# Mutating a nanobody against TadE

The target is TadE, a pilus assembly protein from Micrococcales; the sequence used may be just one domain of it.

Target sequence: MLFFLAIVQLALAQHVRNTLIDAAASGARYGTLADRGSPDARDRTVQLITAALTPEFARDVETRETTYQGIRTLEVTVRAPLPVVGFIGPQALLEVKGHAAIQP

Starting nanobody (VHH): QVQLVESGGGLVQAGDSLRLSCAASGRTDIILTMGWFRQAPGKERERVASISSRGDVTDYADSVKGRFTISRDNAKRTLYLQMNTLKPEDTAVYYCAARRFGPVTYWGQGTQVTVSS

Structure prediction before any mutation:
């Protein structure tokens, strides 16, 4: 029983994590398109997460402009609760980031 | 399916303030990001400011940063641009824009803002 629940929890957590990573990356790229910016990246990321999961996973989506190895970069950060299966305990937090280069 | 109507433009003197409004109607449930664009005579249309669907993320062109403030009231389906410390180079037709998921952008008819010396 315990091993089965742990395996299900790991699979669910991995699925959520991969979905958030893909959404953040896609949102970041969208926000670097012409005539777009951080608001567009944020809204796209939220919409992608909501479509693939539920709105609860899209409550904490942040954007910032940063520099990575001399290249201006749009970063999207998603923080979301880890889903819990069959256990009672403190809710863990997932944090994922997506990046896209901003054209000079 | 979405109509945008700008208002609040006019003729003002340098240093004055104006507040532009953009009323959205129709299928406003599909609107996500909104923004203001402007086009001066002989120049290409440029982005002035944009704001996320929740109103919590904003972005400004460098030329207006610190002088202009974008906001939205989703209950009234209205987008605002507070323009302070206006300069003659801010003279342009100002357009409201709304984006949905996908490539489509909805545009208003534009409102003229003229700033004299």
């Amino acid at each position: 029983m315990l091993f089965f629940l742990a395996i299900v929890q790991l699979a669910l957590a991995q699925h959520v994590r991969n979905t958030l990573i893909d959404a953040a990356a896609s949102g970041a790229r969208y926000g670097t398109l012409a005539d777009r910016g951080s608001p567009d990246a944020r809204d796209r990321t939220v919409q992608l997460i909501t479509a693939a999961l539920t709105p609860e996973f899209a409550r904490d989506v942040e954007t910032r402009e940063t520099t990575y190895q001399g290249i201006r970069t749009l970063e999207v950060t998603v923080r979301a609760p880890l889903p819990v299966v069959g256990f009672i305990g403190p809710q863990a937090l997932l944090e994922v980031k997506g990046h896209a280069a901003i054209q000079p | 399916q979405v109509q945008l109507v700008e208002s609040g433009g006019g003729l003002v003197q340098a240093g004055d303030s104006l507040r532009l409004s953009c009323a959205a109607s129709g299928r406003t449930d599909i609107i996500l990001t909104m923004g203001w664009f402007r086009q001066a005579p002989g120049k290409e249309r440029e982005r002035v400011a944009s704001i996320s669907s929740r109103g919590d993320v904003t972005d400004y062109a460098d030329s207006v940063k610190g002088r202009f403030t974008i906001s939205r009231d989703n209950a009234k389906r209205t987008l605002y641009l507070q323009m302070n410390t206006l300069k003659p180079e801010d003279t342009a037709v100002y357009y409201c824009a709304a984006r949905r998921f996908g490539p489509v952008t909805y545009w208003g008819q534009g409102t003229q803002v003229t700033v004299s010396s």

The site centers on a target helix running from S38 to L48, together with the preceding loop (D35 to G37), Y30, and residues around A58 to T63. Numbering is sequential along each chain, with no antibody scheme.

All structures and binding effects here are computed predictions, and none comes from an experiment. Each variant is built from and compared with the template, meaning the best design so far, which is initially the starting nanobody.

## R54E and D59H

With R54E and D59H in CDR2, the nanobody is predicted to bind much more weakly. In the template, binder R54 rests against target R42 despite their shared charge and hydrogen-bonds to the backbone of target A58, while binder D59 touches target P39. The variant has no reliable modelled pose, so its contacts cannot tell us which mutation matters.

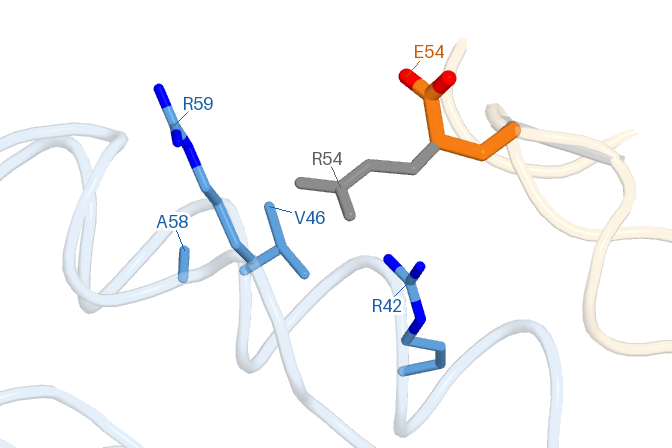
R54E laid onto the template's pose near target R42, A58 and R59, with the old side chain gray, the new one orange and target residues blue. Each close-up shows one of several predicted models, with close polar atoms joined by dashes; a bond that most other predictions lack is treated as absent in the text.

## R54E and V57Y

Pairing R54E with V57Y, also in CDR2, is predicted to weaken binding. Glutamate looks like a natural partner for target R42, yet it only rests against it, forming no salt bridge and losing the bond to target A58. Binder V57 covers target S38, P39 and R42; tyrosine gives up S38, reaches E62 and T63, and hydrogen-bonds to the T63 backbone. These new contacts apparently do not make up for what is lost.

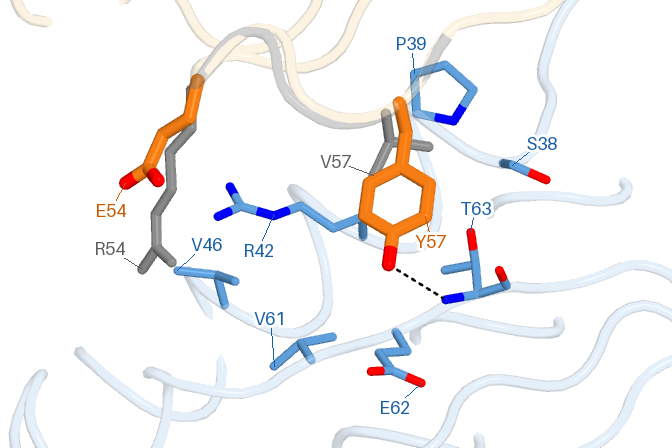
V57Y and R54E with target S38, P39, R42, E62 and T63.

## V57S and R100A

V57S with the CDR3 mutation R100A leaves predicted binding about the same. The smaller serine keeps only target P39, alanine loses the arginine's glancing contact with target Y30, and binder F101 slips off target R44. The contacts do not explain why these losses are tolerated. The template stays.

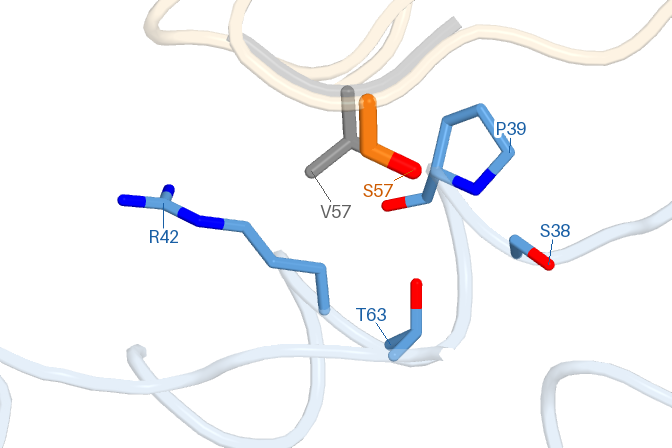
V57S with target S38, P39, R42 and T63.

## V57Q and R99Y

The variant carrying V57Q and R99Y is predicted to bind far more weakly, and cannot be placed with confidence. Glutamine puts a longer, polar group where valine meets target S38, P39 and R42. In CDR3, tyrosine replaces an arginine that sits near target R36 and hydrogen-bonds to the backbone of target D35. Either mutation could be responsible.

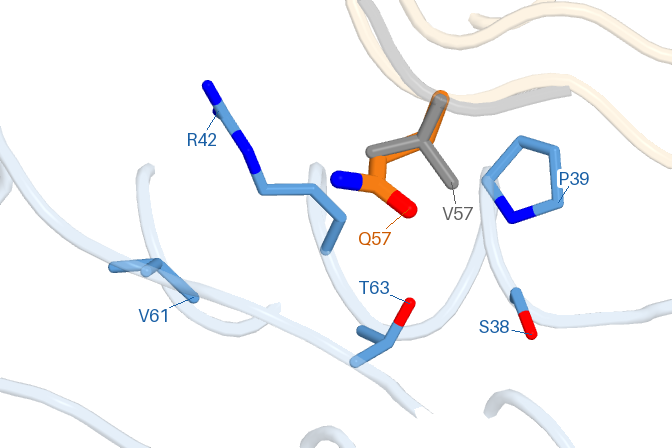
V57Q laid onto the template's pose beside target S38, P39 and R42.

## L32Y and S52L

Together, L32Y in CDR1 and S52L in CDR2 are predicted to weaken binding sharply. Binder L32 lies against target D43, and binder S52 against target P39. Both replacements are larger and may crowd the helix, though there is no dependable pose to confirm this.

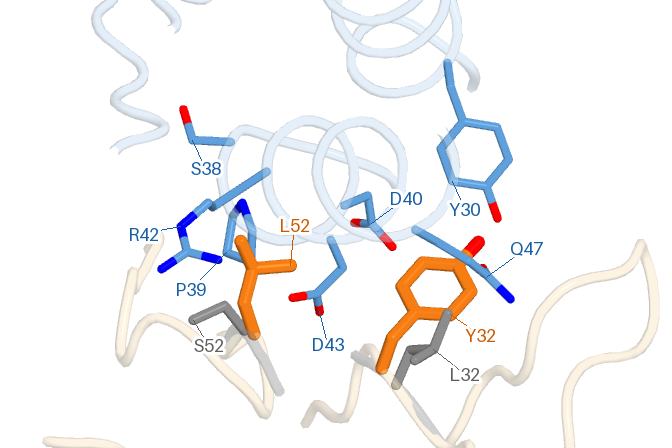
L32Y and S52L laid onto the template's pose around target P39, D40 and D43.

## T33S

T33S alone is predicted to weaken binding greatly. This CDR1 threonine fits against target P39 and D40 and hydrogen-bonds to target D43 through both backbone and side chain. Serine keeps the backbone bond, but its hydroxyl switches to D40 and the packing disappears. The two residues differ by just a methyl group, which probably both fills space and holds the hydroxyl toward D43.

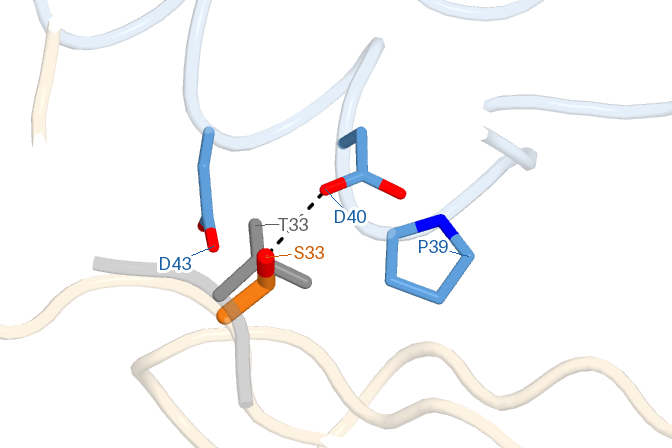
T33S with target P39, D40 and D43.

## D59F

With D59F, the nanobody is predicted to bind more weakly. Aromatic rings often stack well on proline, but phenylalanine simply keeps the aspartate's contact with target P39. Binder framework residue R47 even gains a hydrogen bond to the backbone of target R36, so the contacts offer no clear reason for the decline.

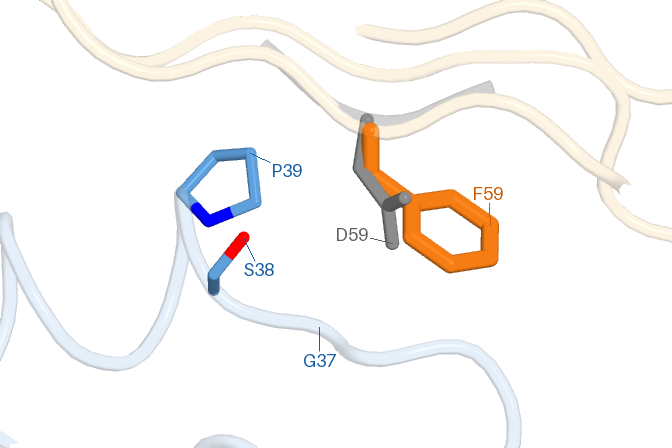
D59F with target G37, S38 and P39.

## T33R and R100W

Combining T33R and R100W is predicted to weaken binding severely, leaving no trustworthy pose. Arginine might seem suited to the acidic target D40 and D43, but it is probably too long for the space threonine occupies. Tryptophan adds bulk where binder R100 only brushes target Y30, and its effect cannot be separated out.

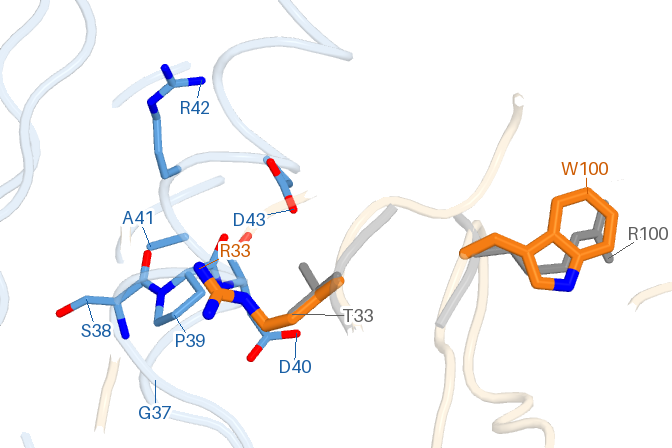
T33R and R100W laid onto the template's pose, with target P39, D40 and D43.

## L32Y and S52P

The L32Y, S52P variant is predicted to bind much more weakly and has no well-defined pose. Tyrosine again adds bulk beside target D43, while proline removes a hydroxyl next to target P39 and constrains the CDR2 backbone. Because both variants containing L32Y also change binder S52, neither position can be blamed alone.

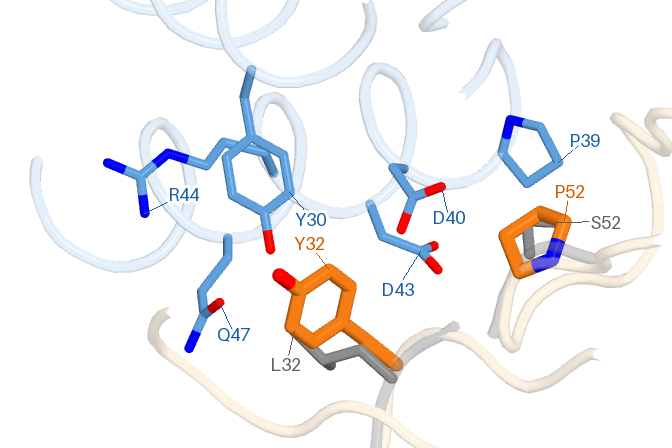
L32Y and S52P laid onto the template's pose near target P39, D40 and D43.

## S52Y and F101Y

Predicted binding is far weaker with S52Y and F101Y, and the model settles on no convincing pose. In CDR3, F101Y adds only a hydroxyl to a ring that lies across target R44, Q47 and L48. S52Y is the more drastic change, putting a large ring where serine meets target P39, so crowding there is a plausible cause.

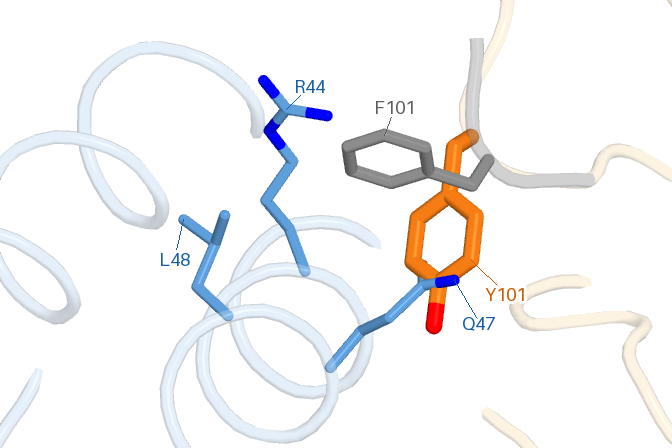
F101Y laid onto the template's pose beside target R44, Q47 and L48.

## R54L and V57A

R54L plus V57A is predicted to weaken binding. Leucine removes the like-charge pairing with target R42 and still touches it, but cannot hydrogen-bond to target A58. Alanine keeps target P39 and R42 and loses S38. Since serine at binder position 57 is tolerated in an earlier pair, losing the arginine seems the likelier cause.

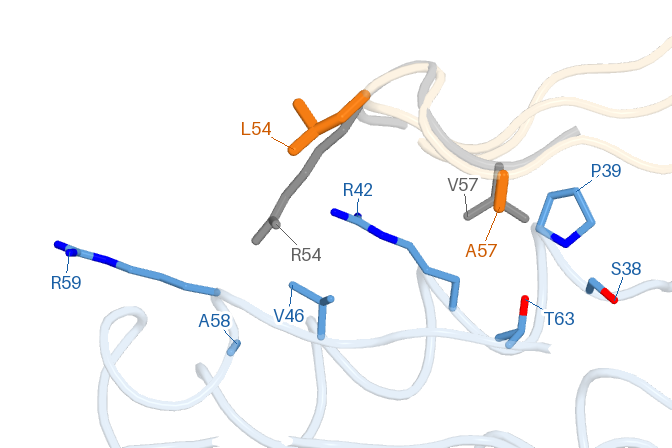
V57A and R54L with target S38, P39, R42 and A58.

## P103D

P103D, in CDR3, is predicted to strengthen binding. The proline makes no lasting contact with the target, whereas aspartate forms a salt bridge with target R36 and both touches and hydrogen-bonds to target Y30. Binder R47 also comes to rest on target D35. A carboxylate suits neighboring arginine and tyrosine side chains, and it may offset the repulsion between target R36 and binder R99. This variant becomes the template.

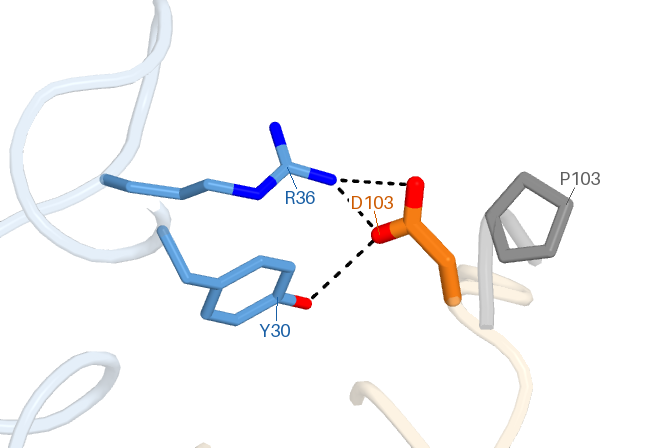
P103D with target Y30 and R36.

## S53A and V57I

With S53A and V57I in CDR2, the nanobody is predicted to bind more tightly. Alanine gives up the serine's side-chain hydrogen bond to target D43 but keeps the backbone one. Isoleucine covers the same target residues as valine, S38, P39 and R42, and its extra carbon may fill that surface better. Neither mutation is tested alone, so the credit is shared and both enter the template.

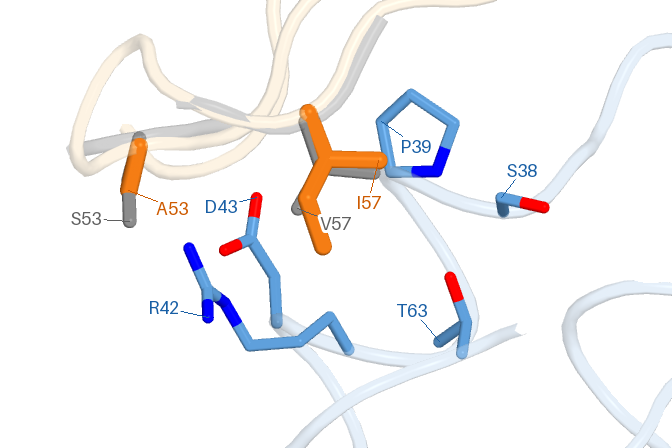
V57I and S53A with target S38, P39, R42 and D43.

## R100T

R100T makes no appreciable difference to predicted binding. In the current template, binder R100 has no persistent contact with the target, and threonine makes none either. The position appears to contribute little, and the mutation is not kept.

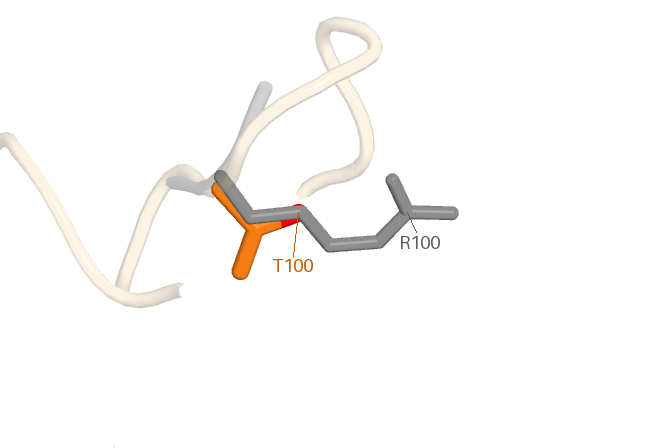
R100T, with no target residue close enough to be drawn.

## F101Y

On its own, F101Y is predicted to bind about as tightly as the template. Here phenylalanine touches only target Q47, and tyrosine does the same, its hydroxyl finding no partner. The template is unchanged, but this tolerance points toward S52Y as the problem in the earlier pair.

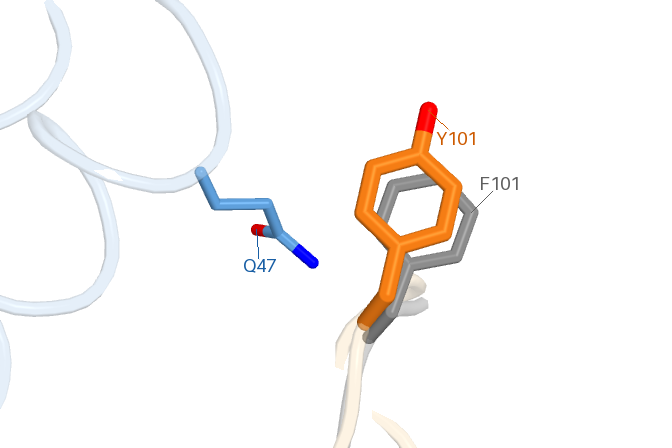
F101Y with target Q47.

## R54G and F101M

The R54G, F101M variant is predicted to bind more weakly. In this template, binder R54 hydrogen-bonds to the backbones of target A58 and R59, and glycine loses both bonds. Methionine keeps the contact with target Q47, while binder D59 ends up near the like-charged target E65. Every variant lacking R54 fares worse, suggesting that its backbone contacts outweigh repulsion from target R42, although it is never mutated alone.

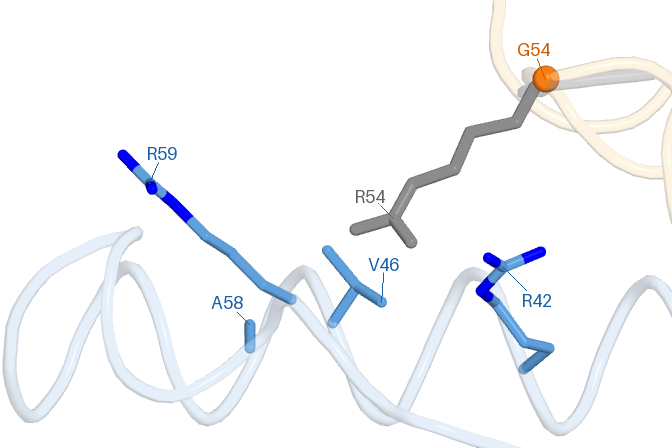
R54G with target R42, A58 and R59.

## F101Y and G102P

F101Y combined with its CDR3 neighbor G102P is predicted to strengthen binding. The glycine has no stable target contact, but with proline the backbone hydrogen-bonds to target R44, and the ring at binder position 101 extends from target Q47 onto R44 and L48. Since F101Y alone is neutral on this template, proline appears to make the difference, perhaps by stiffening the loop in a shape that fits the helix. Both mutations are kept.

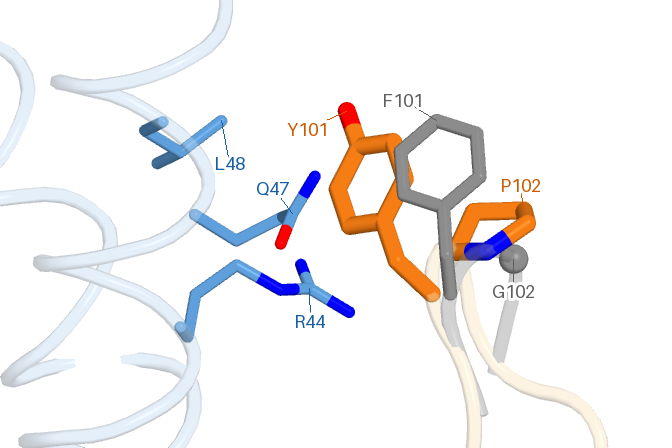
F101Y and G102P with target R44, Q47 and L48.

## The final design

The best design carries S53A, V57I, F101Y, G102P and P103D. It is predicted to bind much more tightly than the starting nanobody, with a confidently modelled interface.

Final sequence: QVQLVESGGGLVQAGDSLRLSCAASGRTDIILTMGWFRQAPGKERERVASISARGDITDYADSVKGRFTISRDNAKRTLYLQMNTLKPEDTAVYYCAARRYPDVTYWGQGTQVTVSS

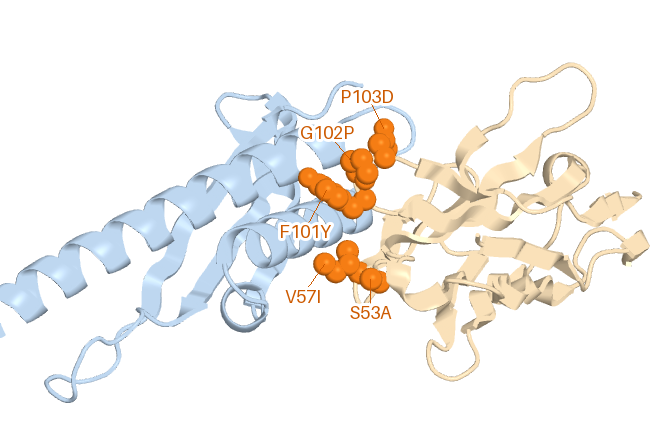
The final complex, with the target pale blue, the binder pale orange and side chains that differ from the start as orange spheres.

## What this target wants from a binder

At target P39, D40 and D43, the predictions favor a close fit: threonine at binder position 33, small residues at 52 and 53, and backbone hydrogen bonds to D43. Around target R42, they favor keeping binder R54 for its reach to the backbone of target A58 and R59, and binder D56, never mutated, supplies a salt bridge. Isoleucine at binder position 57, paired with A53, is the best option seen, though that position tolerates some variation.

In CDR3, the predictions favor aspartate at 103 for target Y30 and R36, and an aromatic ring at 101 followed by proline for target R44, Q47 and L48. Binder position 100 seems to matter little.

They disfavor replacing binder T33, even with serine, and putting phenylalanine at binder position 59. Less certainly, because these mutations come only in pairs, they also disfavor bulk at binder positions 32 and 52 and removing binder R54 merely because it sits near another positive charge.